# Fitting a nanobody to an antirestriction protein

An aspartate at the very end of the target sequence marked the site in this study, beside helices rich in aromatic and aliphatic side chains. The target was an antirestriction protein from Enterobacterales, and the binder was a 115-residue nanobody.

Target sequence: MNHSTKSAITMELVPDEQRLDFWFNHFGAVKGWVTFEVVIFTTMGQFCDEYHGGYWEYGVLSNGGAFIYPDINMDTLTLFNMHNCNEATMSQEAAGIAVCLILYSIWSFQTESEVMCERFYQLRDYASQHSESNAIFHLID

Starting nanobody: QLQLVESGGGLVQAGGSMRLSCAASRNIFFFSAGWHRQAPGKQRELVAKISNRRTDYADSVKGRFTISRDNTKNTVYLQMNSLKVEDTAVYYCAAEFPWLGLEYWGQGTQVTVSS

Folding the sequences together gives this model.
Amino acid sequence: MNHSTKSAITMELVPDEQRLDFWFNHFGAVKGWVTFEVVIFTTMGQFCDEYHGGYWEYGVLSNGGAFIYPDINMDTLTLFNMHNCNEATMSQEAAGIAVCLILYSIWSFQTESEVMCERFYQLRDYASQHSESNAIFHLID
Amino acid sequence: QLQLVESGGGLVQAGGSMRLSCAASRNIFFFSAGWHRQAPGKQRELVAKISNRRTDYADSVKGRFTISRDNTKNTVYLQMNSLKVEDTAVYYCAAEFPWLGLEYWGQGTQVTVSS
Repeated sequence: MNHSTKSAITMELVPDEQRLDFWFNHFGAVKGWVTFEVVIFTTMGQFCDEYHGGYWEYGVLSNGGAFIYPDINMDTLTLFNMHNCNEATMSQEAAGIAVCLILYSIWSFQTESEVMCERFYQLRDYASQHSESNAIFHLID
Repeated sequence: QLQLVESGGGLVQAGGSMRLSCAASRNIFFFSAGWHRQAPGKQRELVAKISNRRTDYADSVKGRFTISRDNTKNTVYLQMNSLKVEDTAVYYCAAEFPWLGLEYWGQGTQVTVSS
């Protein structure tokens, strides 16, 4: 492997029959994990006026990370972060990454969990290679 | 609770260099971290600040001071070069998590620059 090339982090969708175990499998060691999904949904609604609920995809990353994102048949979503007043328009996957990064950072501090911190770094690394990395990191800065 | 402990201060001659360290008791990657200083009879002022994407410096130290962080050691550094007598102050480490309204400060370390 050359100094200038590195294996890309890949994402695989979790099949429908395995979704019930997703939160336990990836976050079960983190106190309060049973609330994570509903908080993500609520936060998306707070950041995005266009979001009114719907279907979500569940993704696992080749580096051990995990996240979710909306699949509500929209080309893009416009998110506004009221904490830093930044706005960005992005794909539904990128929107999920951004909201999850925000929440993983908060939960890592609140829970003091090494697992929660690891999930933040794993998703952040995926976000850094993402074609929409500028929009994601602008929103969450 | 988050504790910040500064080290590395002391006496240095003008033109010299000094490195300050701030050890955090917990991971502070998610925090904005920085250094402030307060000279006798003056207001506390921001010296340097580091977040995940940016560093910011006071005009009076640009080009001379460099802030950096090592997330694996939960430590923030201030490399101070070309020191001047007016850099004499107590230097405080601070960490902020504005999303939660949190702000933590160290107890400070004295830096004295003699001519």

All structures and outcomes described here were computed, and none was measured in an experiment. Residues are numbered sequentially along each chain, without an antibody numbering scheme. Each design was made from the best so far, the incumbent, and compared with it. The starting nanobody had no reliably modelled position on the target.

## F29E

The first design replaced F29 in CDR1, whose contacts were unknown, with glutamate. When F29E was put into the binder, predicted affinity roughly held. Trading a ring for a charge left the binding position unsettled, and the mutation was not kept.

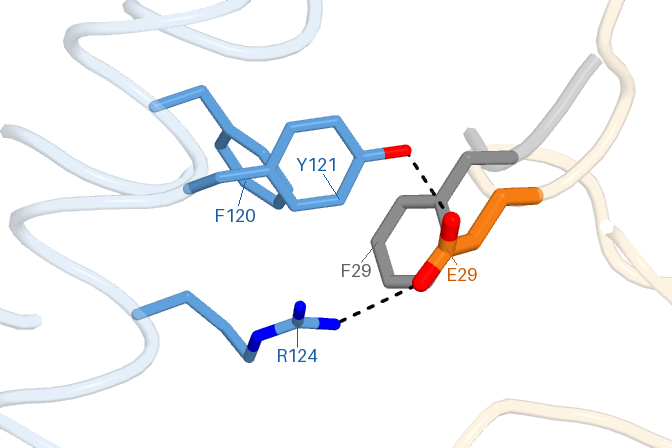
F29E near target F120, Y121 and R124, with the old side chain gray, the new one orange and target residues blue. Here and below, any dashes link polar atoms that lie close in one sampled model; the description keeps to bonds found in a majority of the models.

## R26G and W99P

R26 in CDR1 became glycine and W99 in CDR3 became proline; neither original residue had known partners. In this binder, the pair reduced predicted binding and was dropped. Glycine loosens a backbone and proline restricts it, so either might have disturbed its loop.

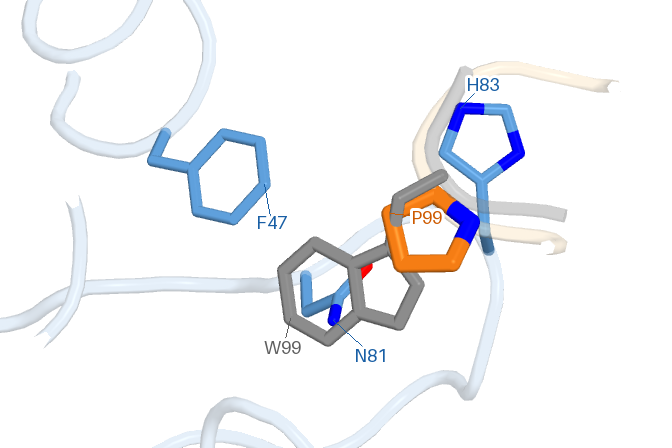
W99P near target F47, N81 and H83, with the old binder laid onto the new pose.

## R53S

Serine replaced R53 in CDR2, a long, positive side chain with no assigned contacts. The modelled interface after R53S was plausibly about as stable as before. No clear binding mode emerged, and arginine stayed.

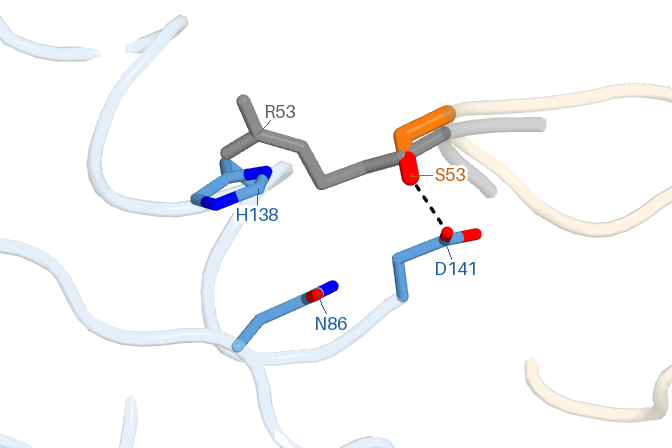
R53S near target N86, H138 and D141, with the old binder superimposed on the new pose.

## F30L and F31L

The neighbouring CDR1 phenylalanines, their partners undetermined, both became leucine. F30L with F31L made predicted binding weaker, and neither was kept. The complex remained uncertain, and although a ring may have mattered, the loss could not be assigned to either position.

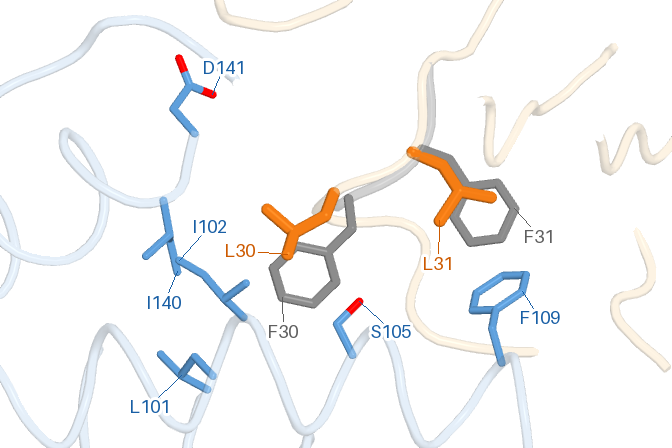
F30L and F31L near target I102, S105, F109 and I140, with the old binder laid onto the new pose.

## S51V and R53Y

In CDR2, where contacts were unresolved, valine replaced S51 and tyrosine replaced R53. In the computational screen, the pair was predicted to weaken binding and was set aside. The loop may have needed its polarity, but no dependable structure supported that inference.

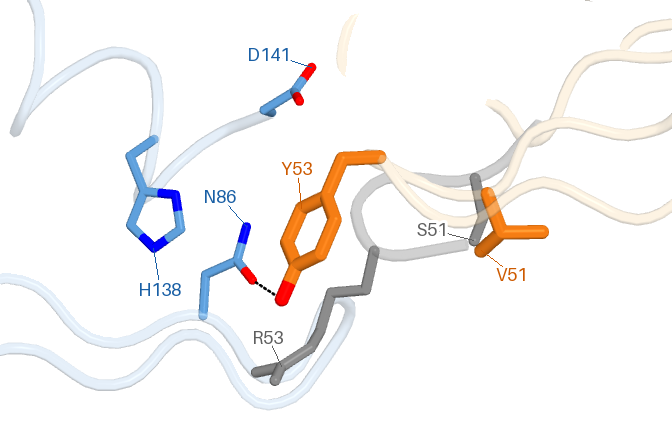
S51V and R53Y near target N86, H138 and D141, with the old binder superimposed on the new pose.

## F30Y and Y104R

This design added a hydroxyl to F30 in CDR1 and exchanged Y104 in CDR3 for arginine, both at positions without established contacts. The change seemed to hurt predicted binding, so the incumbent stood. The model was too uncertain to show why.

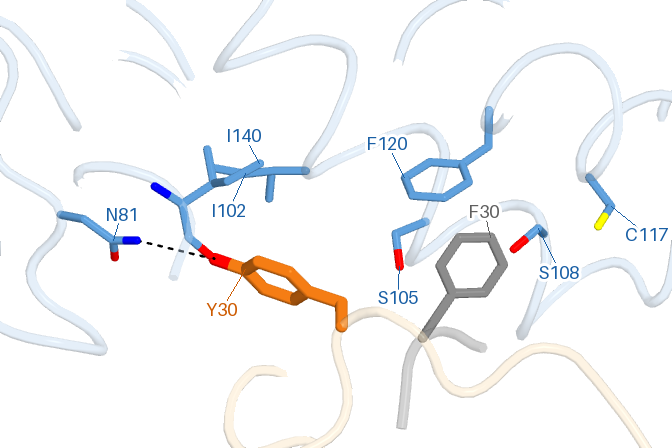
F30Y near target S105, S108, C117 and F120.

## F29W and W99S

F29 in CDR1 grew to tryptophan while W99 in CDR3 shrank to serine; what either had touched was unknown. When these mutations were put into the binder, predicted affinity fell, and both were discarded. No trustworthy contacts emerged to explain the decline.

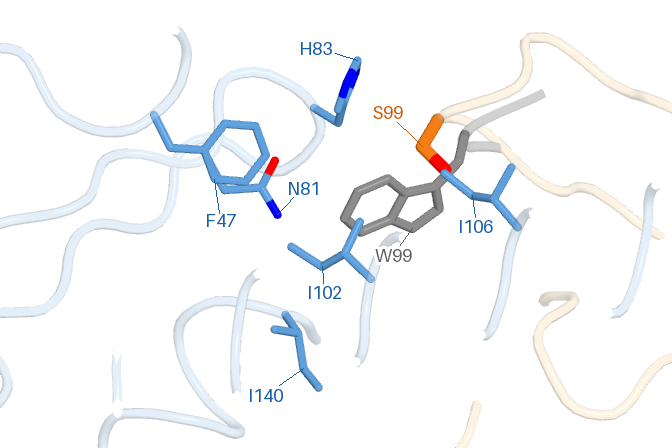
W99S near target N81, H83, I102 and I106.

## S51D

Aspartate replaced S51 in CDR2, whose surroundings were still undefined. In this binder, S51D reduced predicted binding, and serine was retained. A carboxylate is costly to strip of water, a possible reason that the unsettled model could not confirm.

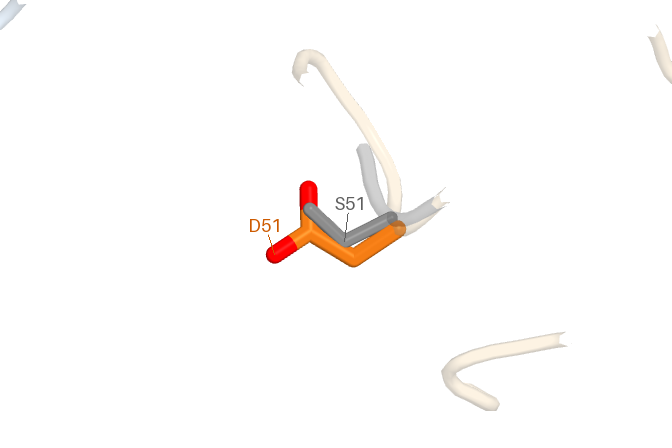
S51D, with the old binder laid onto the new pose and no target residue close enough to draw.

## F97V

F97 in CDR3, also without identified partners, became the smaller, branched valine. The modelled interface after F97V was plausibly less stable, and phenylalanine stayed. Lost hydrophobic surface might have been responsible, although the binder's placement remained unclear.

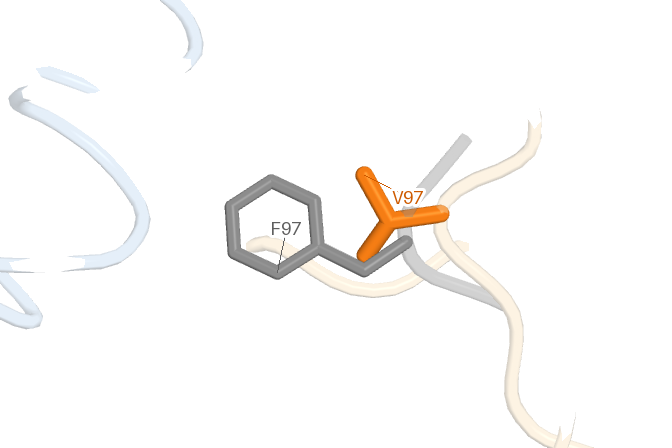
F97V, with the old binder superimposed on the new pose and no target residue near enough to show.

## N52E and W99Y

Glutamate replaced N52 in CDR2 and tyrosine replaced W99 in CDR3, neither of which had defined contacts. Together they made predicted binding far stronger, and this design became the incumbent.

The nanobody now adopted a well-defined position. Its E52 formed a salt bridge with target R124. Its Y99 lay against target H83, I102 and I106, and hydrogen-bonded to target N81 and the backbone of I140. Tyrosine probably suited this mixed surface by offering a ring for packing and a hydroxyl for the polar groups, but neither mutation could be credited alone.

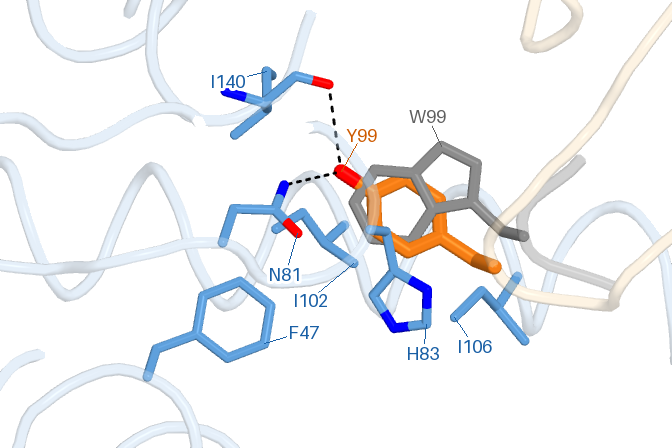
W99Y near target N81, H83, I102, I106 and I140.

## E52N and Y99Q

Binder E52, the partner of target R124, reverted to asparagine, while Y99, bonded to target N81 and I140, became glutamine. In the screen, this combination was predicted to weaken binding and was not carried forward.

N52 rested on target F137, and Q99 touched target H83 and I106 without tyrosine's hydrogen bonds. Binder F97 and P98 gained packing, while L100 left target Q110. The lost salt bridge and hydrogen bonds probably outweighed the gains.

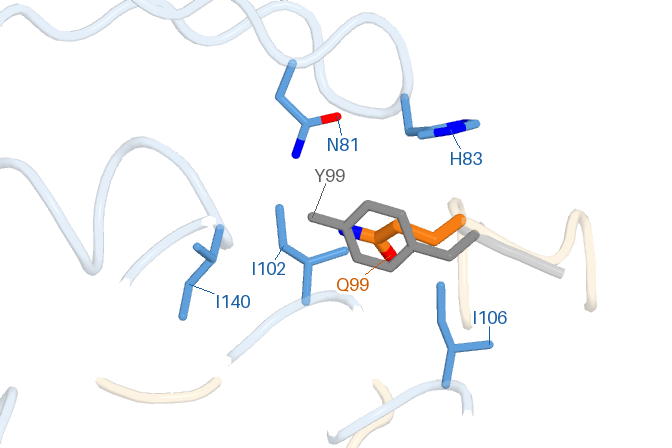
Y99Q near target N81, H83, I102, I106 and I140.

## F97N

Binder F97, which lay against target S105 and I106, became asparagine. The F97N change seemed to hurt modelled binding, and the incumbent remained. N97 made no lasting contact with the target. Together with the valine result, this suggested that reaching the helix required a large hydrophobic side chain.

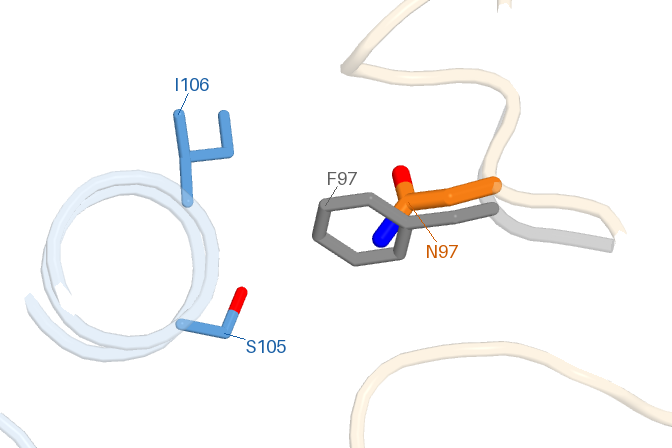
F97N near target S105 and I106.

## Y99F and L102D

In CDR3, Y99, which hydrogen-bonded to target N81 and I140, lost its hydroxyl, and L102, which leaned on target F109, became aspartate. When both mutations were put into the binder, predicted affinity fell sharply, and they were rejected.

The nanobody could no longer be placed reliably. Removing a polar anchor or setting a charge against an aromatic face could each have been costly, and the design did not separate them.

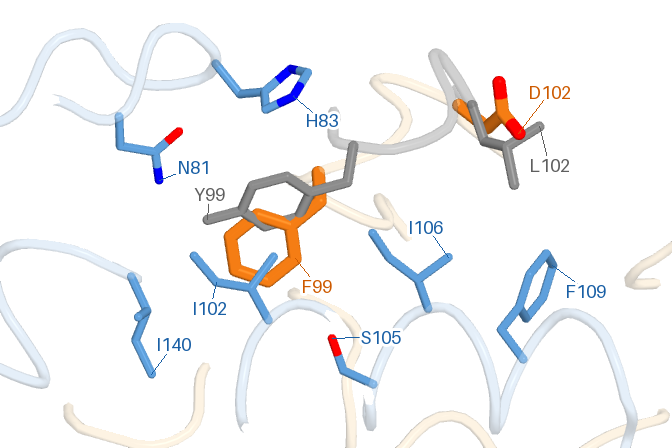
Y99F and L102D near target N81, H83, I106, F109 and I140.

## F30L

F30 in CDR1, which contacted target S105, S108 and F120, became leucine, this time with F31 intact. In this binder, F30L boosted predicted binding, and the design became the incumbent.

L30 kept target S105 and F120, released S108 and reached I140. Binder F29 gained contact with target S105 and S108, and framework L2 met target F109, although binder L100 lost target F109 and Q110. The smaller leucine may have let its neighbour settle against the helix. The earlier loss with paired leucines could therefore have reflected F31L, or the absence of E52 and Y99.

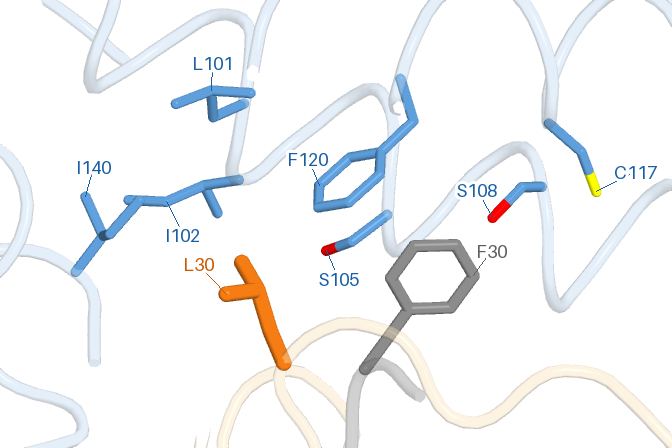
F30L near target S105, S108, F120 and I140.

## L30V and Y99L

Binder L30, touching target S105, F120 and I140, was shortened to valine. Binder Y99, with its packed ring and hydrogen bonds, became leucine. The modelled interface after these mutations was plausibly far less stable, and neither was kept.

V30 no longer reached target I140, and the contacts recently gained by binder L2 and F29 disappeared. L99 still lay against target H83, I102 and I106 but made no hydrogen bonds. Shorter reach, lost polar anchoring or both may have caused the decline.

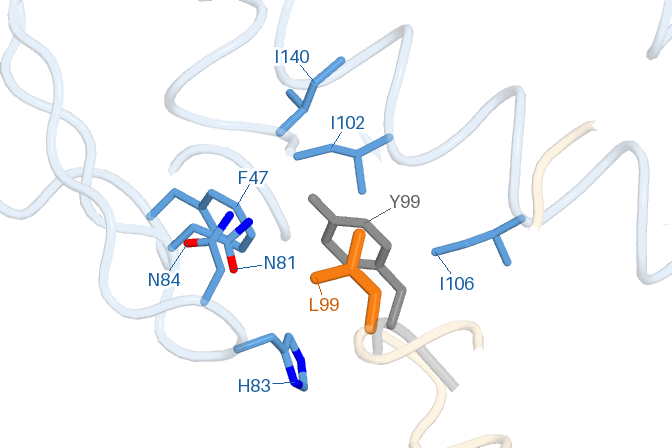
Y99L near target N81, H83, I102, I106 and I140.

## The design with F30L, N52E and W99Y

The best design overall carried F30L, N52E and W99Y. It had a confidently modelled interface and was predicted to bind far better than the starting nanobody.

Final sequence: QLQLVESGGGLVQAGGSMRLSCAASRNIFLFSAGWHRQAPGKQRELVAKISERRTDYADSVKGRFTISRDNTKNTVYLQMNSLKVEDTAVYYCAAEFPYLGLEYWGQGTQVTVSS

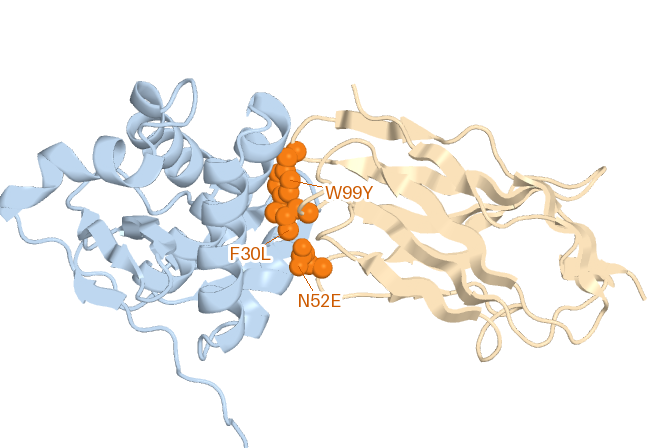
The whole final complex, with the target pale blue, the binder pale orange and the side chains changed by F30L, N52E and W99Y as orange spheres.

## What the target wanted from a binder

The predictions favored hydrophobic packing along the target's helices, secured by polar contacts. In CDR3, they favored tyrosine at 99, combining a packed ring with hydrogen bonds to target N81 and the I140 backbone, although this position was never mutated alone. Binder F97 and L100 covered target I106, while binder L2, F31 and L102 gathered around target F109. In CDR1, leucine at 30 was preferred to phenylalanine in the presence of E52 and Y99, and neighbouring F29 spanned target S105, S108, C117, F120 and Y121.

The best model also paired charges: binder E52 with target R124, and binder R26 with target E112. Binder residues S51 through R54 hydrogen-bonded to the target's terminal aspartate, D141, through side-chain and backbone groups.

The predictions disfavored smaller side chains at binder position 97 and aspartate at 51, which would probably face the target's acidic end. With less certainty, because the mutations came in pairs, they also argued against giving up tyrosine at 99, shortening 30 to valine, removing the ring at 31 or placing a negative charge at 102.